The binder covered a patch of β-strands and loops on the bacterial ATP synthase epsilon chain. This surface combined nonpolar side chains, including a phenylalanine, a leucine and a proline, with several acidic residues and a lysine from a nearby helix.

Target sequence: MSETQITDTFDFELVSPERKLMSEKAWQVTVPGEEGNFGVRAGHSSLVSSIRPGLVEIVSNQGDAPTKIFIAGGFADVTASNCTILAEEALKFEELDRVEIEKEVSGLENKLSETKDDIETARYTKQLDLAKAKLTAVTGALAA

Starting design, a 65-residue minibinder with two helices: SNLTPAEQKERRFYPELRIGLAYHGELMDLWRRLKKEGAPGAEIEAAKSAIEEIQAYLLPLKKAQ

The two are predicted to dock like this:
Amino acid sequence: MSETQITDTFDFELVSPERKLMSEKAWQVTVPGEEGNFGVRAGHSSLVSSIRPGLVEIVSNQGDAPTKIFIAGGFADVTASNCTILAEEALKFEELDRVEIEKEVSGLENKLSETKDDIETARYTKQLDLAKAKLTAVTGALAA
Amino acid sequence: SNLTPAEQKERRFYPELRIGLAYHGELMDLWRRLKKEGAPGAEIEAAKSAIEEIQAYLLPLKKAQ
Repeated sequence: MSETQITDTFDFELVSPERKLMSEKAWQVTVPGEEGNFGVRAGHSSLVSSIRPGLVEIVSNQGDAPTKIFIAGGFADVTASNCTILAEEALKFEELDRVEIEKEVSGLENKLSETKDDIETARYTKQLDLAKAKLTAVTGALAA
Repeated sequence: SNLTPAEQKERRFYPELRIGLAYHGELMDLWRRLKKEGAPGAEIEAAKSAIEEIQAYLLPLKKAQ
């Protein structure tokens, strides 16, 4: 009878070098871990997981629509009552500008087609992979 | 220079977190590349251990926020 008490939530914190983006109670957080997406609820076993570029989805209360934050990289520290994400770059989903992201993808593809230097190729490839991850995040939400 | 106390804490903490997360990202890139290229297992494990060390270093920094 008491399964929906506040003990079904945990403390969630998302921090980037520029500021703390979120600090709130959450019912579930979905994290794009290095080995795949995983869900966090209260009572989760302890782990530290590196994060792939992608969407973190935060559900404050069971049944709520998720809050979406794009994370460029970083890691999550999970305990039974806490989940902290330290992010290299974090953007609220609403801050992703599809037109600007598409321009970035196209520009990087052009630079890669012209680049012969191995170091510059690796740098542009990393930037392109990140830009494509942003595009996937924003277009996937539009398809829904 | 005329920051609120909260802004001062964020700015002081900011350089260490920024540098550390950038380094974490570089180690992740290295670890992924070593795995893709089939590097010796000892090199892959050394990169993984360095990632774990920087993660342990960075976690306490969040408390200053």

All complexes were modelled, so both structures and binding outcomes were predictions rather than measurements. Each mutant was made from the best design so far, called the baseline, and compared with it.

## Mutant 1: L21Y, M28R, Q55V

Binder Leu21 lay against target Pro17, Phe75, Leu86, Ala87 and Glu88. Binder Met28 touched target Glu34 and Ser50, while binder Gln55 met target Val48 and Phe75 and hydrogen-bonded to Ser50. Predicted affinity fell sharply with these swaps. The mutant could not be placed reliably, and the starting design remained the baseline. Tyrosine may have been too bulky for the leucine's site, although any of the swaps could have contributed.

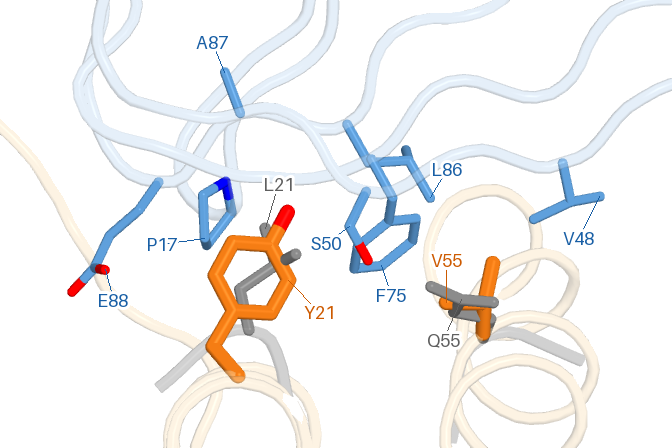
L21Y and Q55V near target Pro17, Ser50, Phe75 and Leu86, with old side chains gray, new ones orange and target residues blue. Each close-up shows one of several predicted models, with close polar atoms joined by dashes; some don't hold up in repeat predictions, and the text doesn't count them.

## Mutant 2: E10Y, H24Y, Q65D

In the binder, Glu10 had no lasting contact, His24 rested on target Gly74 and Phe75, and Gln65 grazed target Lys20. Predicted affinity fell steeply. The new Tyr10 reached target Val15 and Leu21, and the new Tyr24 added hydrogen bonds to target Ser50 and the Gly74 backbone. However, the binder shifted, and its own Leu21 lost target Ala87 and Glu88. The added contacts apparently did not compensate for the disturbed fit.

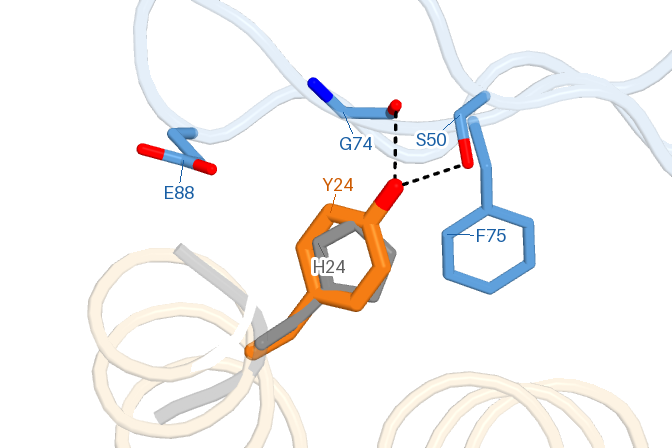
H24Y beside target Ser50, Gly74, Phe75 and Glu88.

## Mutant 3: P15A, G25S, G41Q

Binder Gly25 only brushed target Glu88 and Lys126, and binder Pro15 and Gly41 had no steady partners. Predicted affinity rose, and this mutant became the baseline. The new Ser25 hydrogen-bonded to both target residues, while binder Lys62 traded target Thr84 for Val15. The other swaps made no contacts, but replacing proline and glycine may have steadied the helices. The gain could not be assigned to one swap.

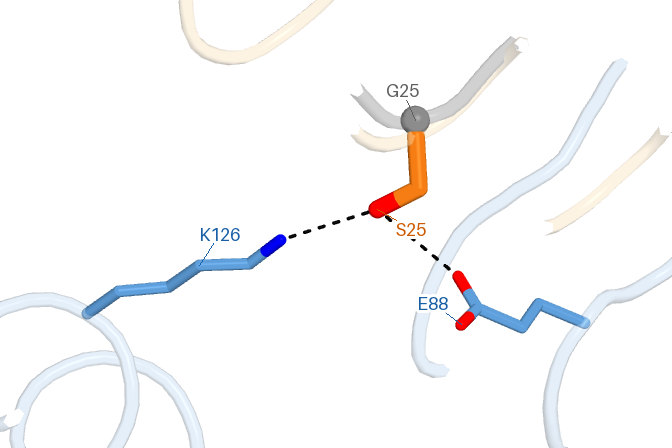
G25S with target Glu88 and Lys126.

## Mutant 4: W31K, Q55M, L59K

Binder Trp31 leaned on target Glu34, binder Gln55 bonded to target Ser50, and binder Leu59 touched target Phe75 and Asp77. The result was a large fall in predicted affinity. Of the new residues, Lys31 scarcely reached Glu34, Met55 kept its packing without the hydrogen bond, and Lys59 left Phe75 for target Val48 and a salt bridge with Asp77. That bridge probably could not repay the lost packing and hydrogen bond.

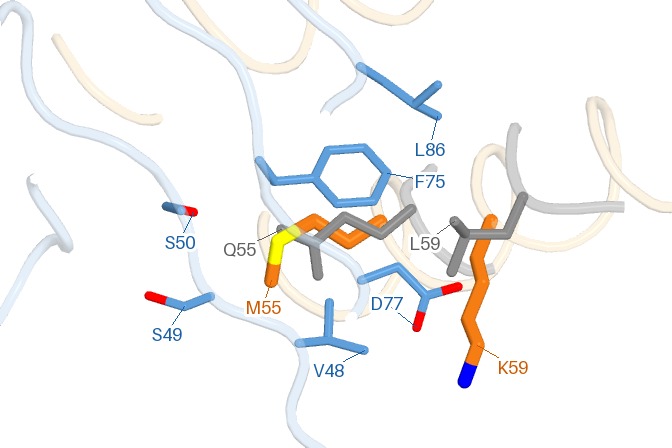
L59K and Q55M near target Val48, Ser50, Phe75 and Asp77.

## Mutant 5: T4S

Binder Thr4 sat in a loop with no stable target contact. Predicted affinity was essentially unchanged, and the swap was not kept. Serine also made no contact, which likely explained the indifference.

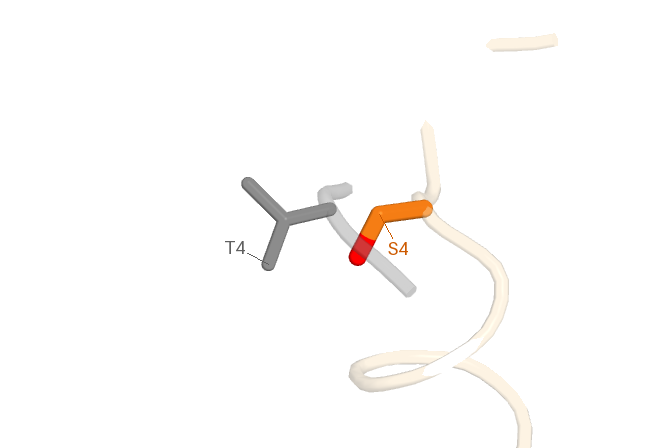
T4S, with no target residue close enough to draw.

## Mutant 6: H24Y, S25H, W31T

Along the binder's first helix, His24 touched target Gly74 and Phe75, Ser25 bonded to target Glu88 and Lys126, and Trp31 met target Glu34. Predicted affinity fell far below the baseline. The binder adopted a different pose, with its Tyr24 on target Phe75 and Leu86, its His25 bonded to target Glu13, and its Thr31 just reaching target Pro17. Larger side chains at 24 and 25 may not have fitted the original arrangement.

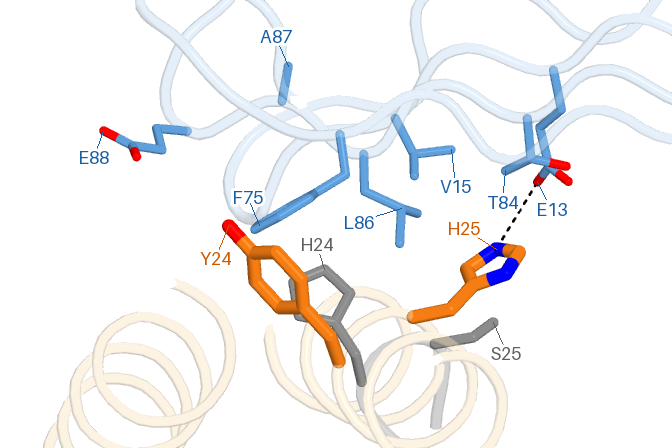
H24Y and S25H near target Glu13, Phe75 and Leu86, with the old binder laid onto the new pose.

## Mutant 7: Q8R, A42E, K62H

Binder Gln8 and Ala42 lacked steady contacts, whereas binder Lys62 formed a salt bridge with target Glu13 and touched Val15 and Leu86. Predicted affinity held about level, so the baseline stayed. The new His62 hydrogen-bonded to target Glu13 and lay against Thr84 and Leu86, and binder Tyr14 gained target Arg19. Histidine seemed an adequate substitute for lysine here.

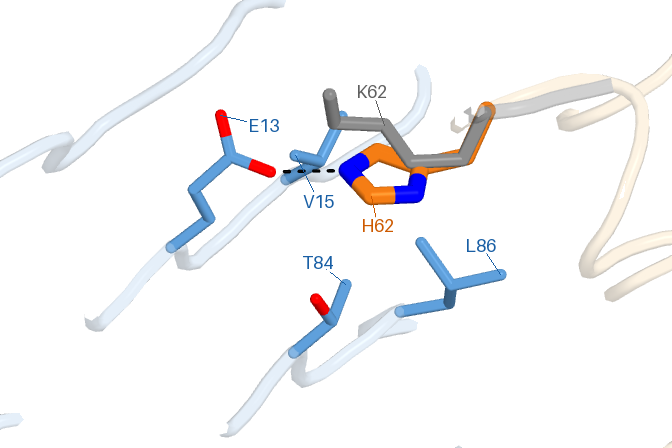
K62H with target Glu13, Val15, Thr84 and Leu86.

## Mutant 8: F13L, L21H, L58S

In the binder, Phe13 touched target Val15, Leu21 sat among target Pro17, Phe75 and Leu86, and Leu58 met target Phe75. Predicted affinity fell heavily, and no dependable pose emerged. Placing two polar side chains against a nonpolar patch was a plausible cause.

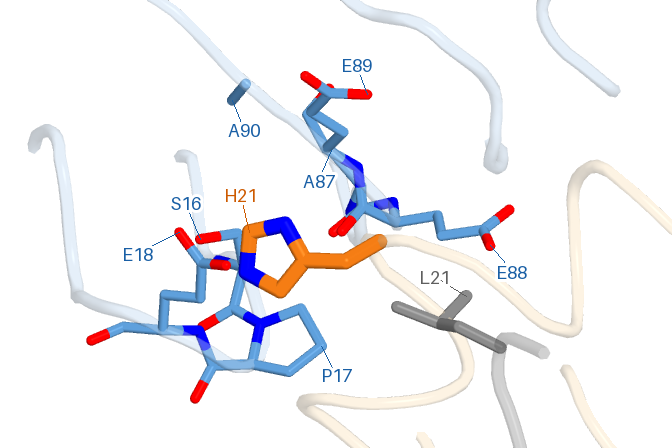
L21H near target Pro17, Ala87 and Glu88, with the mutant laid onto the earlier design's pose.

## Mutant 9: L21Y, L58K, K62Y

Binder Leu21 and Leu58 both contacted target Phe75, and binder Lys62 paired with target Glu13. A sharp fall in predicted affinity followed, leaving the binder's position uncertain. Every mutant that replaced binder Leu21 with a ring had fared this way, suggesting a need for an aliphatic side chain, though that position was never changed alone.

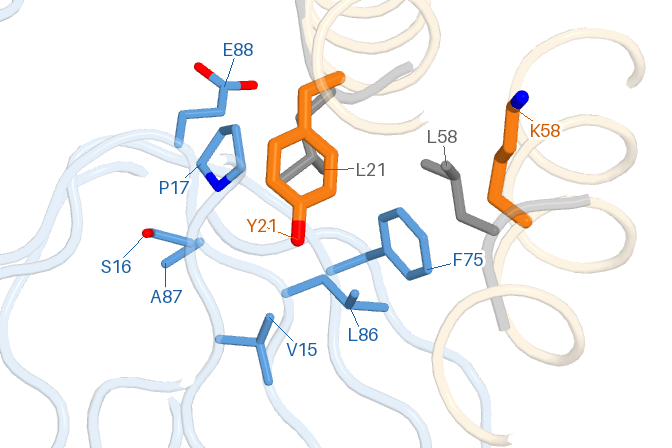
L21Y and L58K near target Pro17, Phe75 and Leu86.

## Mutant 10: L17F, H24Y, L59H

Binder Leu17 lay on target Pro17 and Leu86, while binder His24 and Leu59 both touched target Phe75. Predicted affinity fell greatly. Without a trustworthy pose, the new contacts could not be read. All three mutants carrying H24Y had suffered, which hinted at crowding near target Phe75, but each included other swaps.

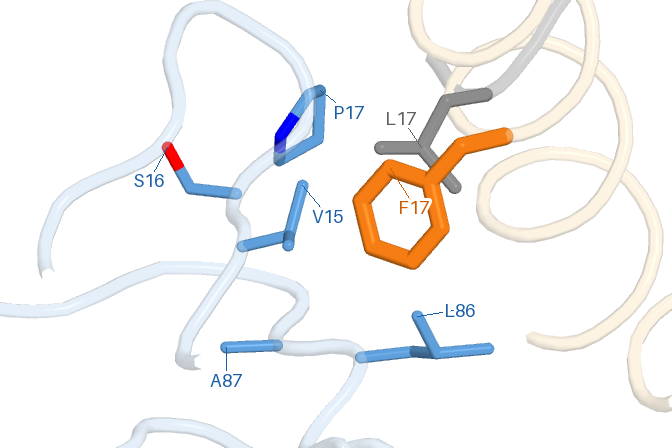
L17F beside target Val15, Pro17 and Leu86.

## Mutant 11: A42E

Ala42, in the binder's second helix, had no regular target partner. Predicted affinity hardly moved, and the baseline was retained. Glutamate found no partner either, so its charge probably mattered little. Binder Lys62 lost its contact with target Val15 at no evident cost.

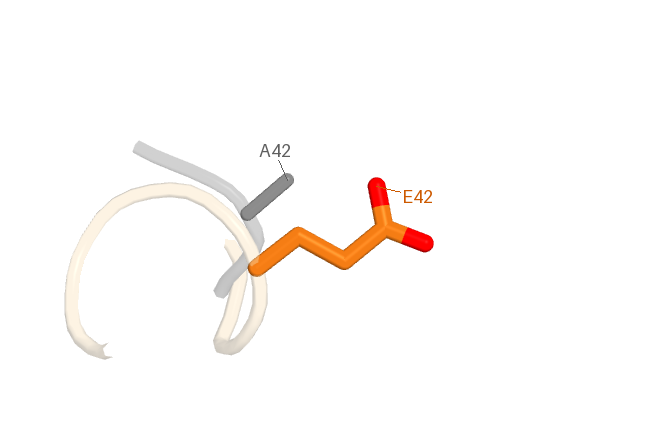
A42E, with no target residue within drawing range.

## Mutant 12: P60A

Binder Pro60 made no persistent target contact but lay in the second helix among the interface residues Leu58, Leu59 and Lys62. Predicted affinity rose, and the swap joined the baseline. Alanine made no contact either, so direct interactions did not explain the gain. Proline lacks the backbone hydrogen that a helix uses for bonding, and its removal may have stabilized this segment.

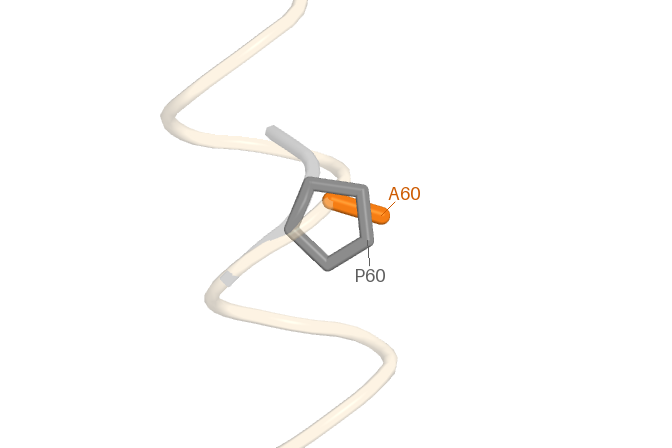
P60A, with no target residue near enough to show.

## Mutant 13: R18M

Binder Arg18 rested on target Pro17 and formed a salt bridge with Glu18. Predicted affinity stayed about the same, and arginine remained in the baseline. Methionine preserved the packing without the bridge, suggesting that this charge pair contributed little.

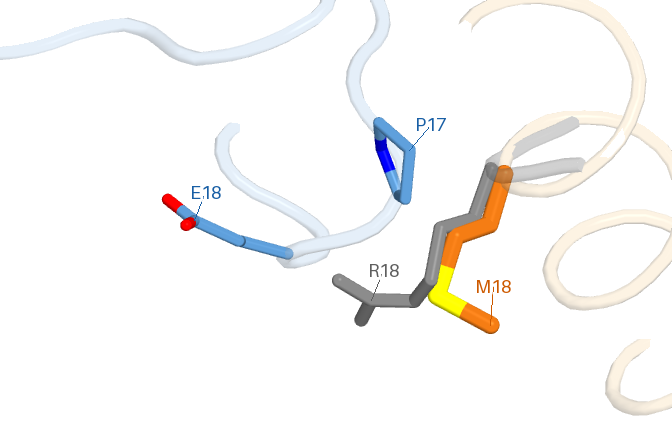
R18M with target Pro17 and Glu18.

## Mutant 14: Y14V, L17F, R18Y

Binder Tyr14, Leu17 and Arg18 together covered the target from Val15 to Glu18, with Leu17 also reaching target Leu86. Predicted affinity fell by a wide margin. The new Val14 and Tyr18 touched only target Pro17, binder Phe17 had no stable contact, and binder Phe13 lost target Val15. Thinner packing around this target loop was the likely cause.

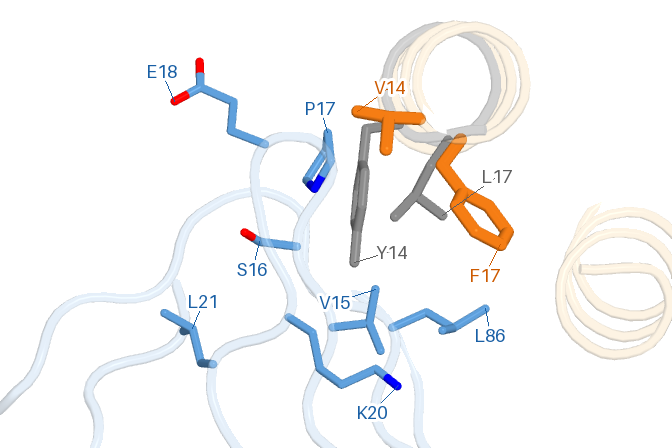
Y14V and L17F near target Val15, Ser16, Pro17 and Leu86.

## Mutant 15: Y14H

Binder Tyr14 lay across target Val15, Ser16 and Pro17. With this single swap, predicted affinity fell sharply. Histidine held none of those contacts, and the pose shifted, separating binder Phe13, Leu17 and Asp29 from target Val15, Leu86 and Lys126, respectively. The large tyrosine ring probably helped to seat the whole first helix.

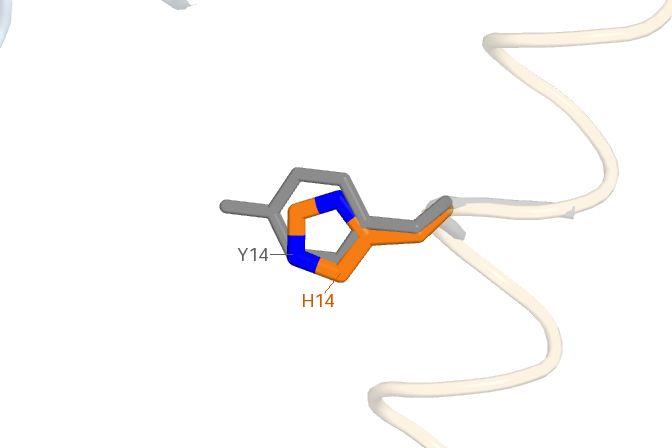
Y14H, with the old binder laid onto the new pose and no target residue close enough to draw.

## Mutant 16: T4S, S25G, K62H

In this baseline, binder Thr4 had no partner, binder Ser25 hydrogen-bonded to target Lys126, and binder Lys62 paired with target Glu13. Predicted affinity was little changed, and the swaps were not adopted. The restored Gly25 only skimmed target Glu88 and Lys126, while the new His62 bonded to target Glu13 and touched Leu86. The serine's hydrogen bond thus seemed dispensable, at least alongside these swaps.

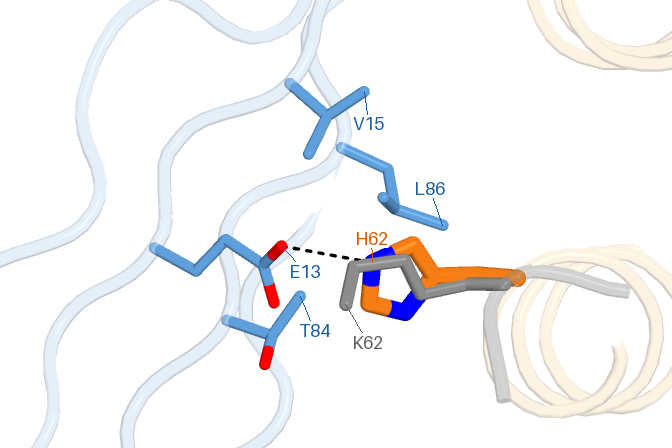
K62H beside target Glu13, Val15, Thr84 and Leu86.

## The final design and the target's preferences

The best design was mutant 12, which carried P15A, G25S, G41Q and P60A. Its predicted affinity was far above that of the start, and its interface was modelled with confidence.

Final sequence: SNLTPAEQKERRFYAELRIGLAYHSELMDLWRRLKKEGAPQAEIEAAKSAIEEIQAYLLALKKAQ

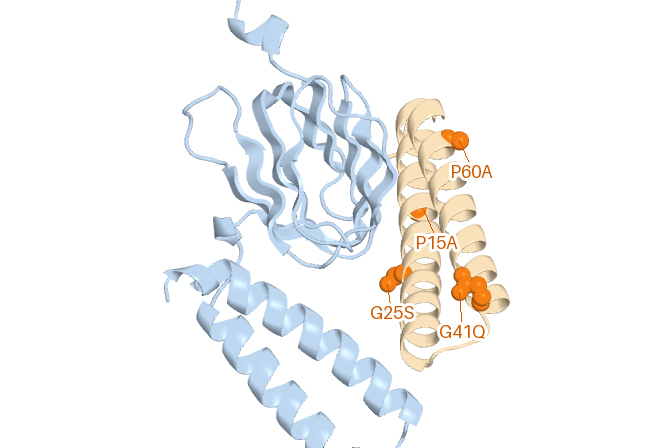
The whole final complex, with the target pale blue, the binder pale orange and side chains that differ from the start as orange spheres.

The predictions favored close packing on two neighbouring parts of the target. Around target Pro17, they favored a large aromatic residue at binder position 14, where tyrosine was supported by a single swap, together with binder Phe13 and Leu17. Around target Phe75, they favored binder leucines at 21, 58 and 59, histidine at 24, and a glutamine at 55 able to hydrogen-bond to target Ser50. Apart from Tyr14, these preferences rested on combined swaps.

Two charged binder positions were more tolerant, with methionine accepted at 18 and histidine at 62. Both gains in predicted affinity included replacing a helical proline with alanine at a position without target contact. Overall, the predictions favored keeping the nonpolar contacts on regular helices, while avoiding rings at 17 and 21, tyrosine at 24, smaller residues at 14, and polar replacements for the leucines on target Phe75.